# Side-chain swaps in a nanobody against a NodB homology domain

The target was a NodB homology domain-containing protein from an unclassified Chloroflexota bacterium. Its site included a loop bearing A100, W101 and T102, a helical stretch with Y103, D104 and R106, the segment from S115 to D121, and a largely nonpolar patch around I153.

Target sequence: MGGRLDPAVEIVQWLIDHDVHATLFPTGKAGTTTTEGRAALELAALRPDLFAIGNHSWHHPDFTTLSAAQMADQLRSSDDAIRDLIGMPTTPWFRPPYGAWTYDVRVGVGAAGWSRLVMWDVDTLDWKSTADGGPTADDIVTKVISRAQGGSIVLMHLGGWHTLEALPDLLAGLQSRGLTPVTLAEMQGT

Starting nanobody: QVQLVETGGGLVQAGGSLRLSCAASGNIFSYSLMGWYRQAPGKQRELVAAINIFGYPSYADSVQGRFTISRDNAKNAVYLQMNSLTPEDTAVYFCNAEKQSLIITPDGEQYWGQGTQVTVSS

This is the structural model for those sequences.
């Protein structure tokens, strides 16, 4: 959650309406300083049984370029703002901006309290418009249903161009394969 | 059982270069953080370089700009190109694999090679 947020509230509402569990990775900036981001997080916080909240930094810098102190500042600033808004912590879940991490990034974010650096194995690319060569809703569904398995982590964006449109067929497809969406905490048994 | 086999160590003159190779067995390369550590006589083992499955490297300050880590996922191998060597680089070099999942943690299971000696003469 760091860019386009027009559909974010509708996506969260759809997940609530269908009891779909998910883990959200807002940036502090987008999640707490925009009308759409604040509304999406406040809505998600009404259902803490469905949603866990992780940390995607304050403003989405490449963590491989940051010192340990700068990493901590990004994480704590984001966590403080999210706690102030919705009363939910982001520890221990961190998703690196751009998926960019090194050994130093893992050490730095871990030392600050975010000991779970979360990657993914199915990338929907839903952030990219079809005009720029990105996927249609049907493309998203086909990709996820063909690749996901138990223990998969699927990357989707609250600002995705065709994400909301894809969700009904995606959920139906996952159900037909016996796959249940869960939070990261539920996946690790916490 | 995971096995790591290092090759490429030896004796080299100061200013010279060596390339270390590490062949990893089996499924360990999936999501593993690979690395090179070194241990000089009387010193603790220290990280030299690490590289994740996507090819993003990290280096100790003492080797930045002189050493390059790379990995070849198809060959299940990791390499350390060492340039501009000095006597302070003399050590036993160990290949390391840290088992990780999609959720990267500091407590991943560690696997070590037997080590290969690098000696840099003045």
């Amino acid at each position: 959650m760091g860019g386009r947020l027009d559909p974010a509230v509708e996506i969260v509402q759809w997940l609530i309406d269908h009891d779909v569990h998910a883990t959200l990775f807002p940036t502090g900036k987008a999640g707490t300083t925009t009308t759409e981001g604040r509304a999406a997080l406040e809505l998600a916080a009404l259902r803490p049984d469905l949603f866990a909240i992780g940390n995607h930094s304050w403003h989405h810098p490449d963590f491989t370029t940051l010192s340990a102190a700068q990493m901590a500042d990004q994480l704590r600033s984001s966590d403080d703002a999210i706690r102030d808004l919705i009363g939910m912590p982001t520890t221990p879940w961190f998703r690196p901006p751009y998926g960019a991490w090194t050994y130093d990034v893992r050490v730095g974010v871990g030392a600050a309290g975010w000991s779970r650096l979360v990657m993914w194995d199915v990338d929907t690319l839903d952030w990219k418009s079809t005009a720029d060569g990105g996927p249609t809703a049907d493309d998203i569904v086909t990709k996820v249903i063909s690749r996901a398995q138990g223990g998969s982590i699927v990357l989707m964006h609250l600002g995705g161009w065709h994400t909301l449109e894809a969700l009904p067929d995606l959920l139906a497809g996952l159900q037909s394969r016996g796959l249940t969406p869960v939070t990261l905490a539920e996946m690790q048994g916490t | 059982q995971v096995q790591l086999v290092e090759t490429g160590g030896g004796l080299v003159q100061a200013g010279g270069s060596l390339r270390l190779s590490c062949a990893a067995s089996g499924n360990i390369f999936s999501y593993s953080l690979m690395g090179w550590y070194r241990q000089a006589p009387g010193k603790q083992r220290e990280l030299v370089a690490a590289i994740n499955i996507f090819g993003y490297p990290s280096y100790a300050d003492s080797v930045q700009g002189r050493f390059t880590i790379s990995r070849d996922n198809a060959k299940n191998a990791v390499y350390l190109q060492m340039n501009s060597l000095t006597p302070e680089d003399t050590a036993v070099y160990f290949c390391n694999a840290e088992k990780q999942s999609l959720i990267i943690t500091p407590d991943g299971e560690q696997y070590w090679g037997q080590g290969t000696q690098v000696t840099v003469s003045s």

All structures and changes in binding described here were computed, not measured. Residues are numbered sequentially along each chain, not by an antibody scheme. Every swap refers to the binder, and each design was built on the running best.

Design 1. N52Y with I104N merited a look because it greatly impaired predicted binding. Binder N52, in CDR2, had hydrogen-bonded to the backbone of target W101. Binder I104, in CDR3, had packed against target W101, R106 and L117 and paired backbones with L117. The variant could not be placed reliably on the target, so its contacts were unknown.

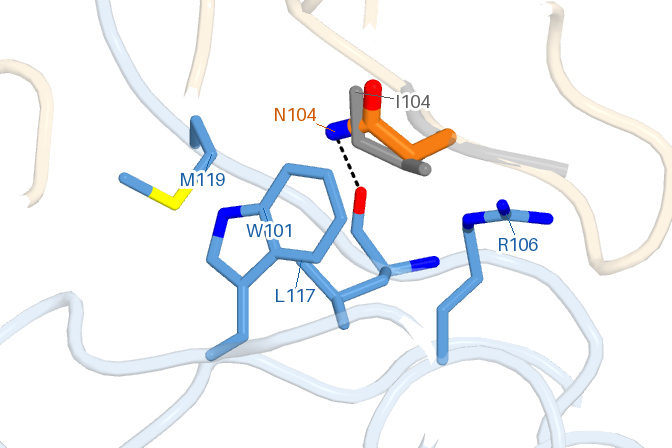
I104N near target W101, R106, L117 and M119, with the old side chain gray, the new one orange and target residues blue. Only one of the repeated predictions is pictured each time, with dashes for its possible hydrogen bonds; the description keeps to bonds found in a majority of the models.

Design 2. The main point about Q100G was that it strengthened the predicted interaction. The CDR3 glutamine had only grazed target R106, and glycine made no lasting contact. Elsewhere, binder S32 reached target W101 and binder S58 bonded to the backbone of target Y103, while binder P106 left target S115. Glycine may have let the loop settle differently. The swap was kept.

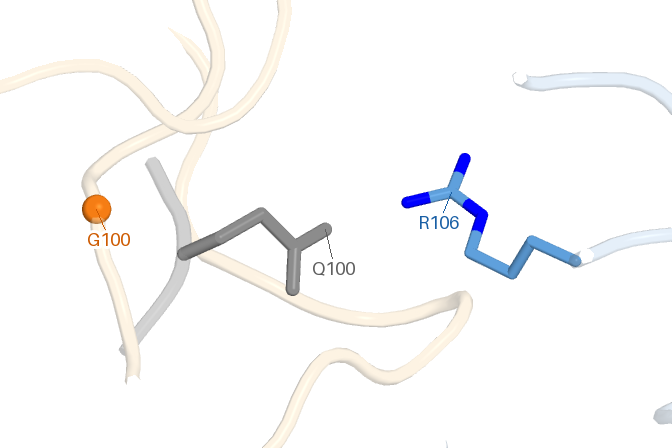
Q100G beside target R106.

Design 3. The Y56N, E98D variant was a weaker predicted binder than the running best. In CDR2, asparagine gave up the tyrosine's packing on target A100. In CDR3, aspartate preserved the salt bridge to target R106, but the pose shifted and binder L33 and L47 lost target Y103. The shorter acid may have reached its partner at the expense of packing.

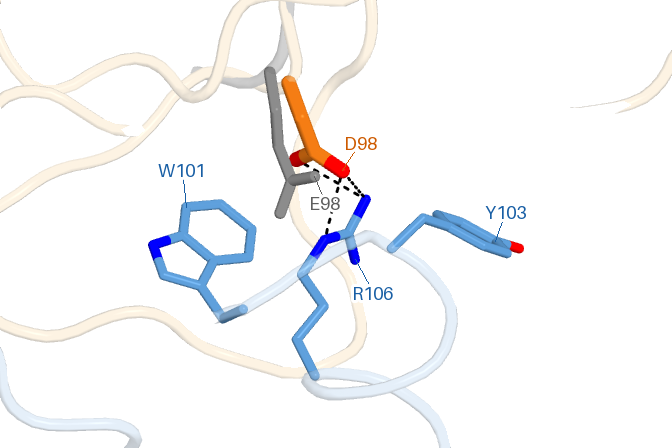
E98D with target W101, Y103 and R106, the old binder overlaid on the new pose.

Design 4. Introduced into the running best, L102V and I104F sharply reduced predicted binding. Binder L102 had paired backbones with target M119 and packed against target W120, D121, S152 and I153. No trustworthy pose emerged. Altering side-chain shape at both backbone-paired CDR3 positions may have spoiled the loop's fit.

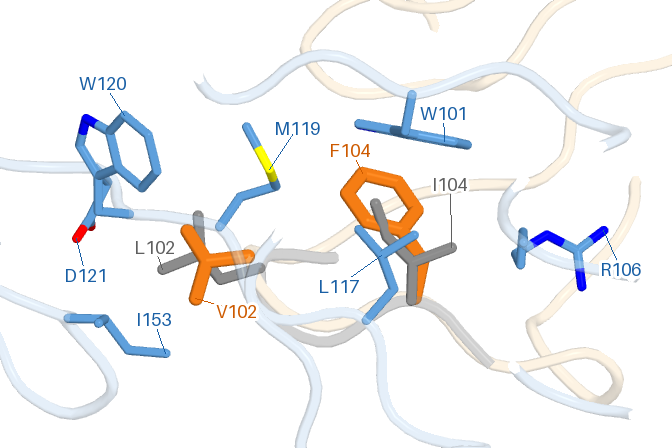
L102V and I104F with target W101, R106, L117, M119, W120, D121 and I153.

Design 5. Y56L with G108P was predicted to benefit binding. Leucine packed on target T102, whereas tyrosine had rested on target A100. The CDR3 proline only brushed target R106, and binder P106 regained target S115, although some CDR2 contacts lapsed. Proline may have stiffened the loop, but the contributions were not separated. Both swaps were carried forward.

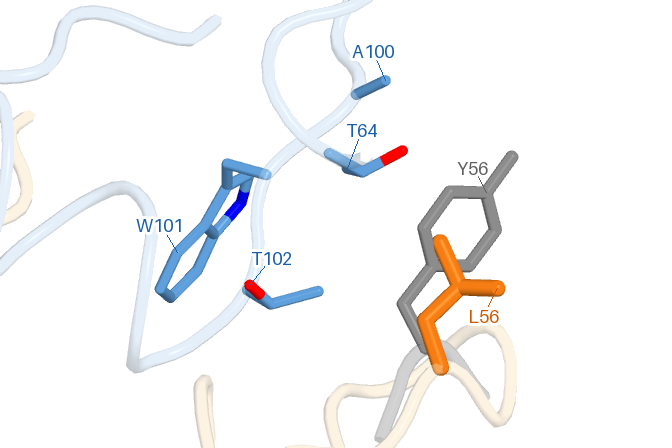
Y56L with target T64, A100, W101 and T102.

Design 6. S32I with I104W was of interest because it impaired predicted binding. In CDR1, isoleucine touched target W101 as serine had. Tryptophan kept the backbone pairing with target L117 but traded target W101 for S115, and binder T105 lost its bond to target R106. The large ring probably fitted poorly in the space isoleucine had filled.

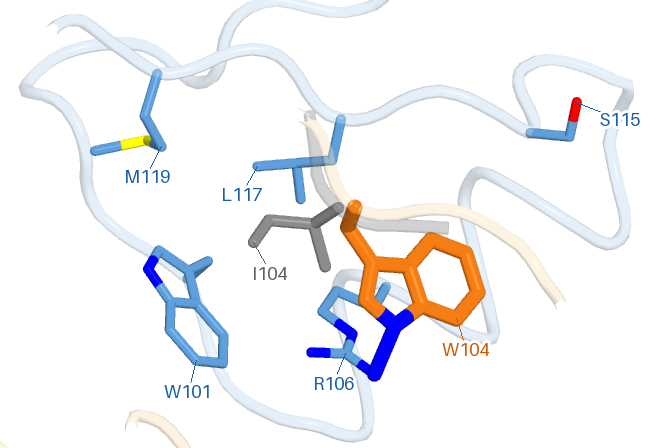
I104W with target W101, R106, S115, L117 and M119.

Design 7. The finding for S58D with I103T was a weaker predicted interaction. Binder S58 had hydrogen-bonded to target T102 and D104, and aspartate put a like charge beside that target acid. Binder I103 had packed on target R116, I153, M187 and Q188, whereas the smaller, more polar threonine reached only R116. Repulsion or lost packing could each explain the decline.

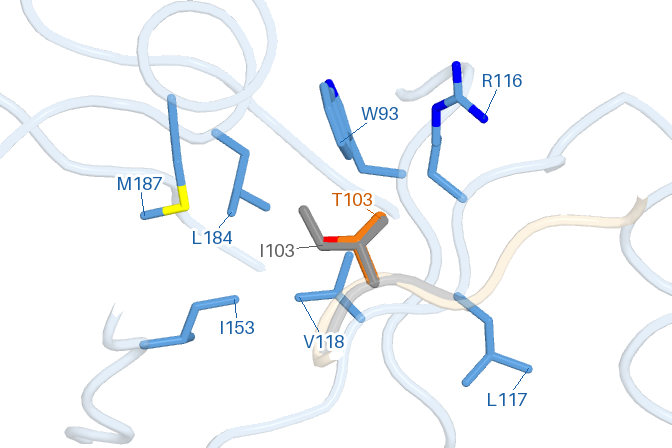
I103T with target W93, R116, L117, V118, I153, L184 and M187.

Design 8. The I103W, P106T variant was predicted to bind far more weakly than the running best. Tryptophan reached target W93 and L184 but left R116 and I153. Threonine added a backbone hydrogen bond to target S115. These new contacts evidently did not compensate, perhaps because the ring displaced CDR3 or the loop lost proline's rigidity.

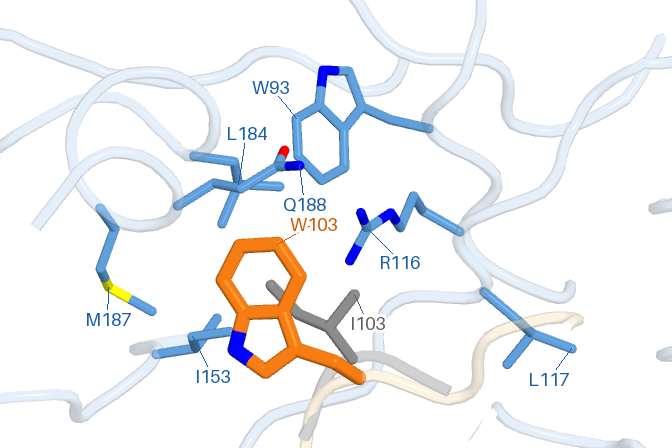
I103W with target W93, R116, L117, I153, L184, M187 and Q188.

Design 9. Swapped into the running best, E98Y severely impaired predicted binding. Tyrosine packed against target W101 and Y103, but the salt bridge to target R106 disappeared, as did the contact between binder A50 and target Y103. This lone swap suggested that aromatic packing could not replace the charge pair.

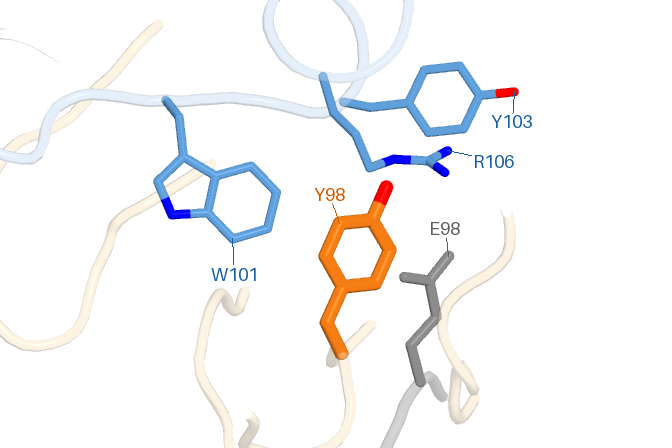
E98Y with target W101, Y103 and R106.

Design 10. I104D was predicted to be highly detrimental. Aspartate retained the backbone pairing with target L117 but lost target W101, and binder T105 and P106 gave up their contacts with target R106, R116 and S115. Despite the nearby arginines, this position appeared to need a well-fitting hydrophobic group, probably because a partly buried carboxylate is costly to strip of water.

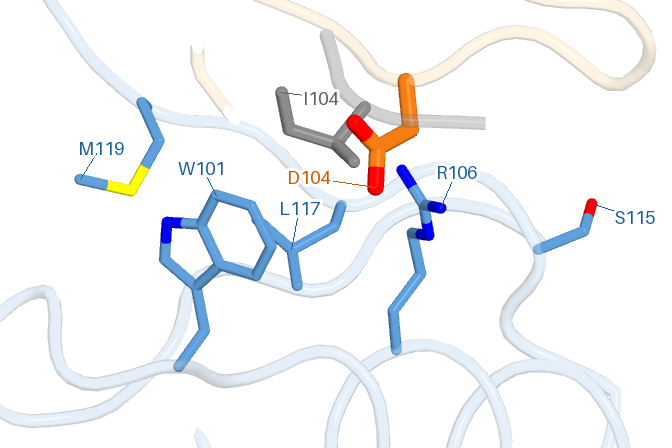
I104D with target W101, R106, S115, L117 and M119.

Design 11. L33V with T105K deserved attention because it lowered predicted binding. In CDR1, leucine had spanned target W101 and Y103, while the shorter valine reached only W101. Lysine lost the backbone hydrogen bond from binder T105 to target R106 and set a positive charge beside target R116. Either change could have been responsible.

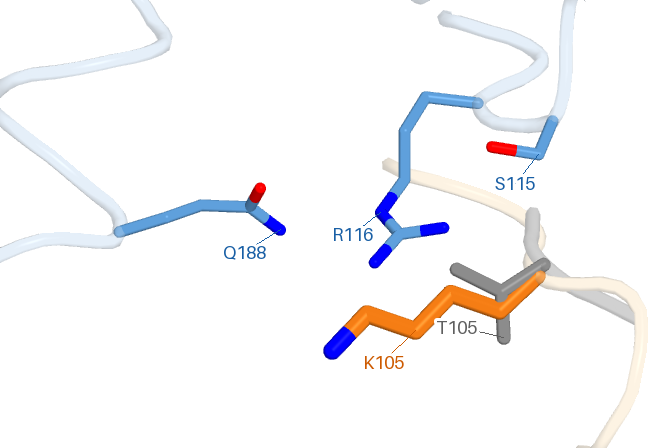
T105K with target S115, R116 and Q188.

Design 12. The result for N52M with I103L was a much weaker predicted interaction. Methionine lay against target W101 but lacked asparagine's hydrogen bond to its backbone. Leucine moved from target R116 and Q188 toward W93, V118 and L184. Binder S58 and T105 also lost hydrogen bonds, suggesting that extra nonpolar contact had come at the cost of polar anchoring.

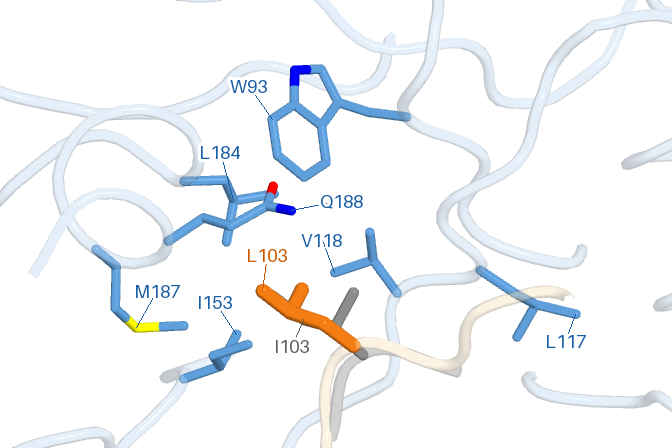
I103L with target W93, L117, V118, I153, L184, M187 and Q188.

Design 13. The Y31F, S101T variant was a stronger predicted binder than the running best. Neither position, in CDR1 and CDR3 respectively, held a persistent contact before or after. Binder N52, F54 and L56 gained packing on target W101, M119 and A100, respectively. The effect was presumably indirect, and the contacts did not reveal its cause. Both swaps were retained.

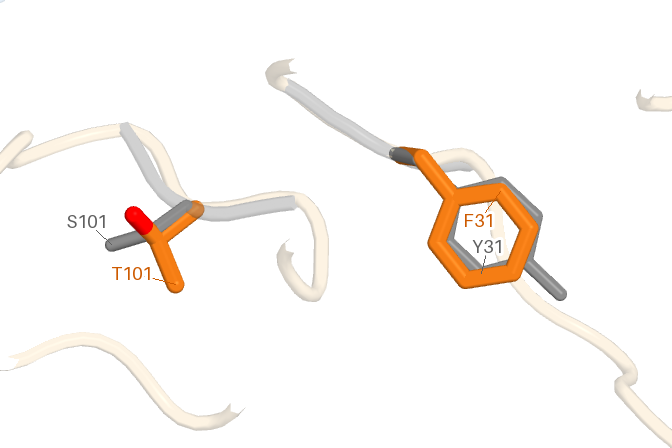
Y31F and S101T, with no target residue near enough to draw.

Design 14. Introduced together, P57I and T105W reduced predicted binding. Binder position 57 only skimmed target T102 with either residue. Tryptophan kept threonine's contacts with target R106 and R116 and added Q188. The contacts did not explain the decline.

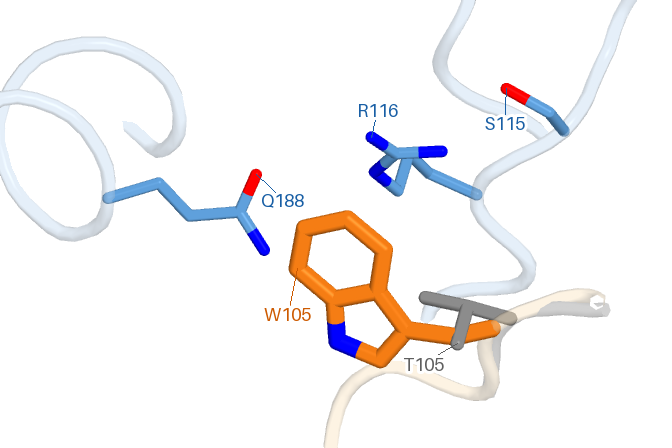
T105W with target S115, R116 and Q188.

Design 15. L33N with E98D was predicted to be very harmful to binding. Asparagine bonded to the backbone of target W101 but abandoned target Y103, as did binder A50. Aspartate again held the salt bridge to target R106 in a shifted pose. New hydrogen bonds seemed a poor exchange for nonpolar cover of the tyrosine.

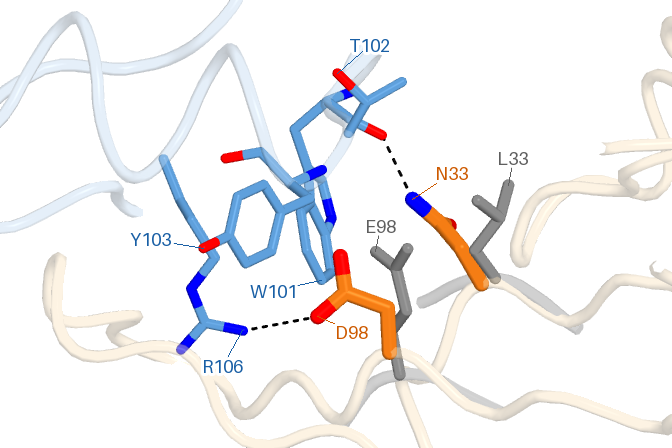
L33N and E98D with target W101, T102, Y103 and R106, the old binder overlaid on the new pose.

Design 16. S58A merited a look because it left predicted binding about the same. Alanine lost serine's hydrogen bonds to target T102 and D104 and made only glancing contact. Those bonds apparently contributed little net energy, perhaps because water could replace them. Serine was kept.

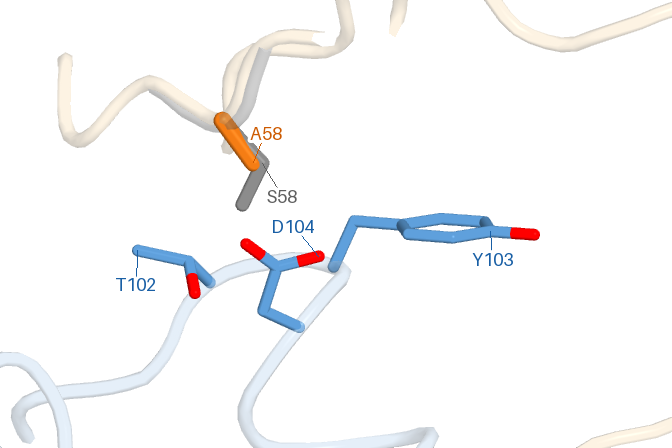
S58A with target T102, Y103 and D104.

Design 17. The main point about S32I with E98Y was that it greatly weakened the predicted interaction. Isoleucine again touched target W101. Tyrosine hydrogen-bonded to target R106 in place of the salt bridge, while binder F54 and L56 lost target M119 and A100. As in design 9, a neutral side chain seemed an inadequate partner for the arginine.

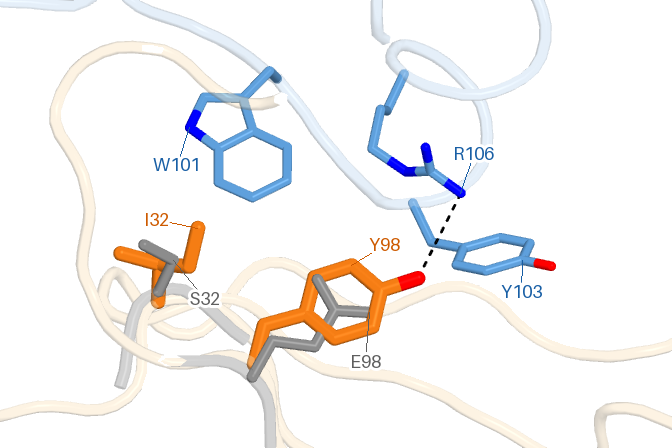
E98Y and S32I with target W101, Y103 and R106.

Design 18. The P108Y variant was a weaker predicted binder than the running best. Tyrosine packed on target R106, which proline had only brushed, but binder T105 lost its backbone bond to that arginine and binder L56 left target A100. Proline may have mattered more for loop shape than for contact.

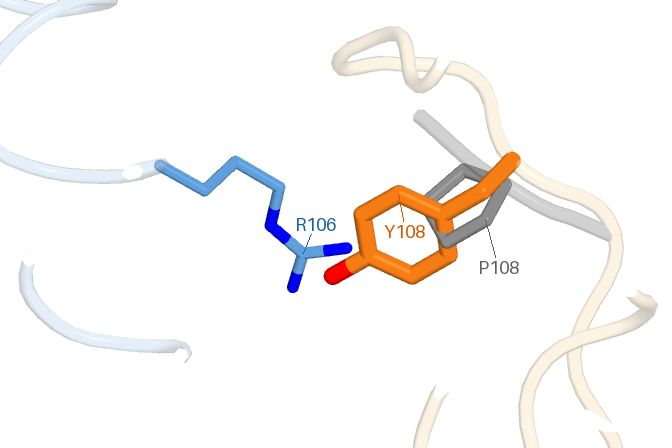
P108Y beside target R106.

The best binder overall was design 13, carrying Y31F, Y56L, Q100G, S101T and G108P. Its predicted binding was far better than that of the start, and its interface was modelled with confidence.

Final nanobody: QVQLVETGGGLVQAGGSLRLSCAASGNIFSFSLMGWYRQAPGKQRELVAAINIFGLPSYADSVQGRFTISRDNAKNAVYLQMNSLTPEDTAVYFCNAEKGTLIITPDPEQYWGQGTQVTVSS

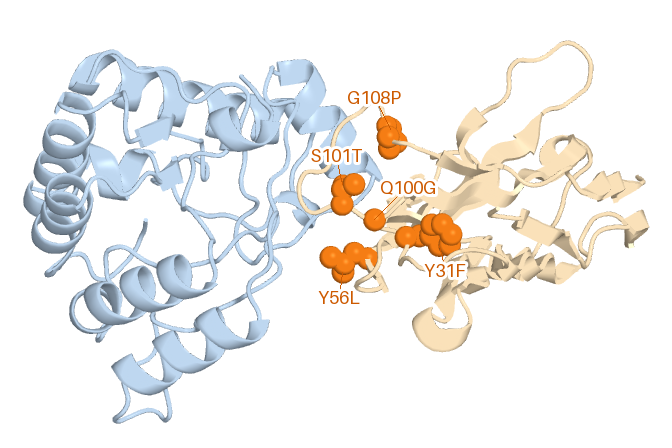
The final complex, with the target pale blue, the binder pale orange and side chains that differ from the start as orange spheres.

The predictions favored a CDR3 that paired its backbone with target L117 and M119 and presented aliphatic side chains at binder L102, I103 and I104. They also favored an acid at binder position 98, preferably glutamate, opposite target R106. Binder L33, L47 and A50 supplied nonpolar cover for target Y103, and binder N52 hydrogen-bonded to the backbone of target W101. Binder position 58 accepted serine or alanine. Gains came from peripheral swaps, including glycine at binder position 100 and, jointly, leucine at 56 and proline at 108.

The clearest things to avoid, each tested alone, were aspartate at binder position 104 and tyrosine at 98 or 108. Paired swaps also argued, less conclusively, against aromatic bulk at binder positions 103 to 105, shorter or polar residues at 33, and like charges beside target D104 or R116.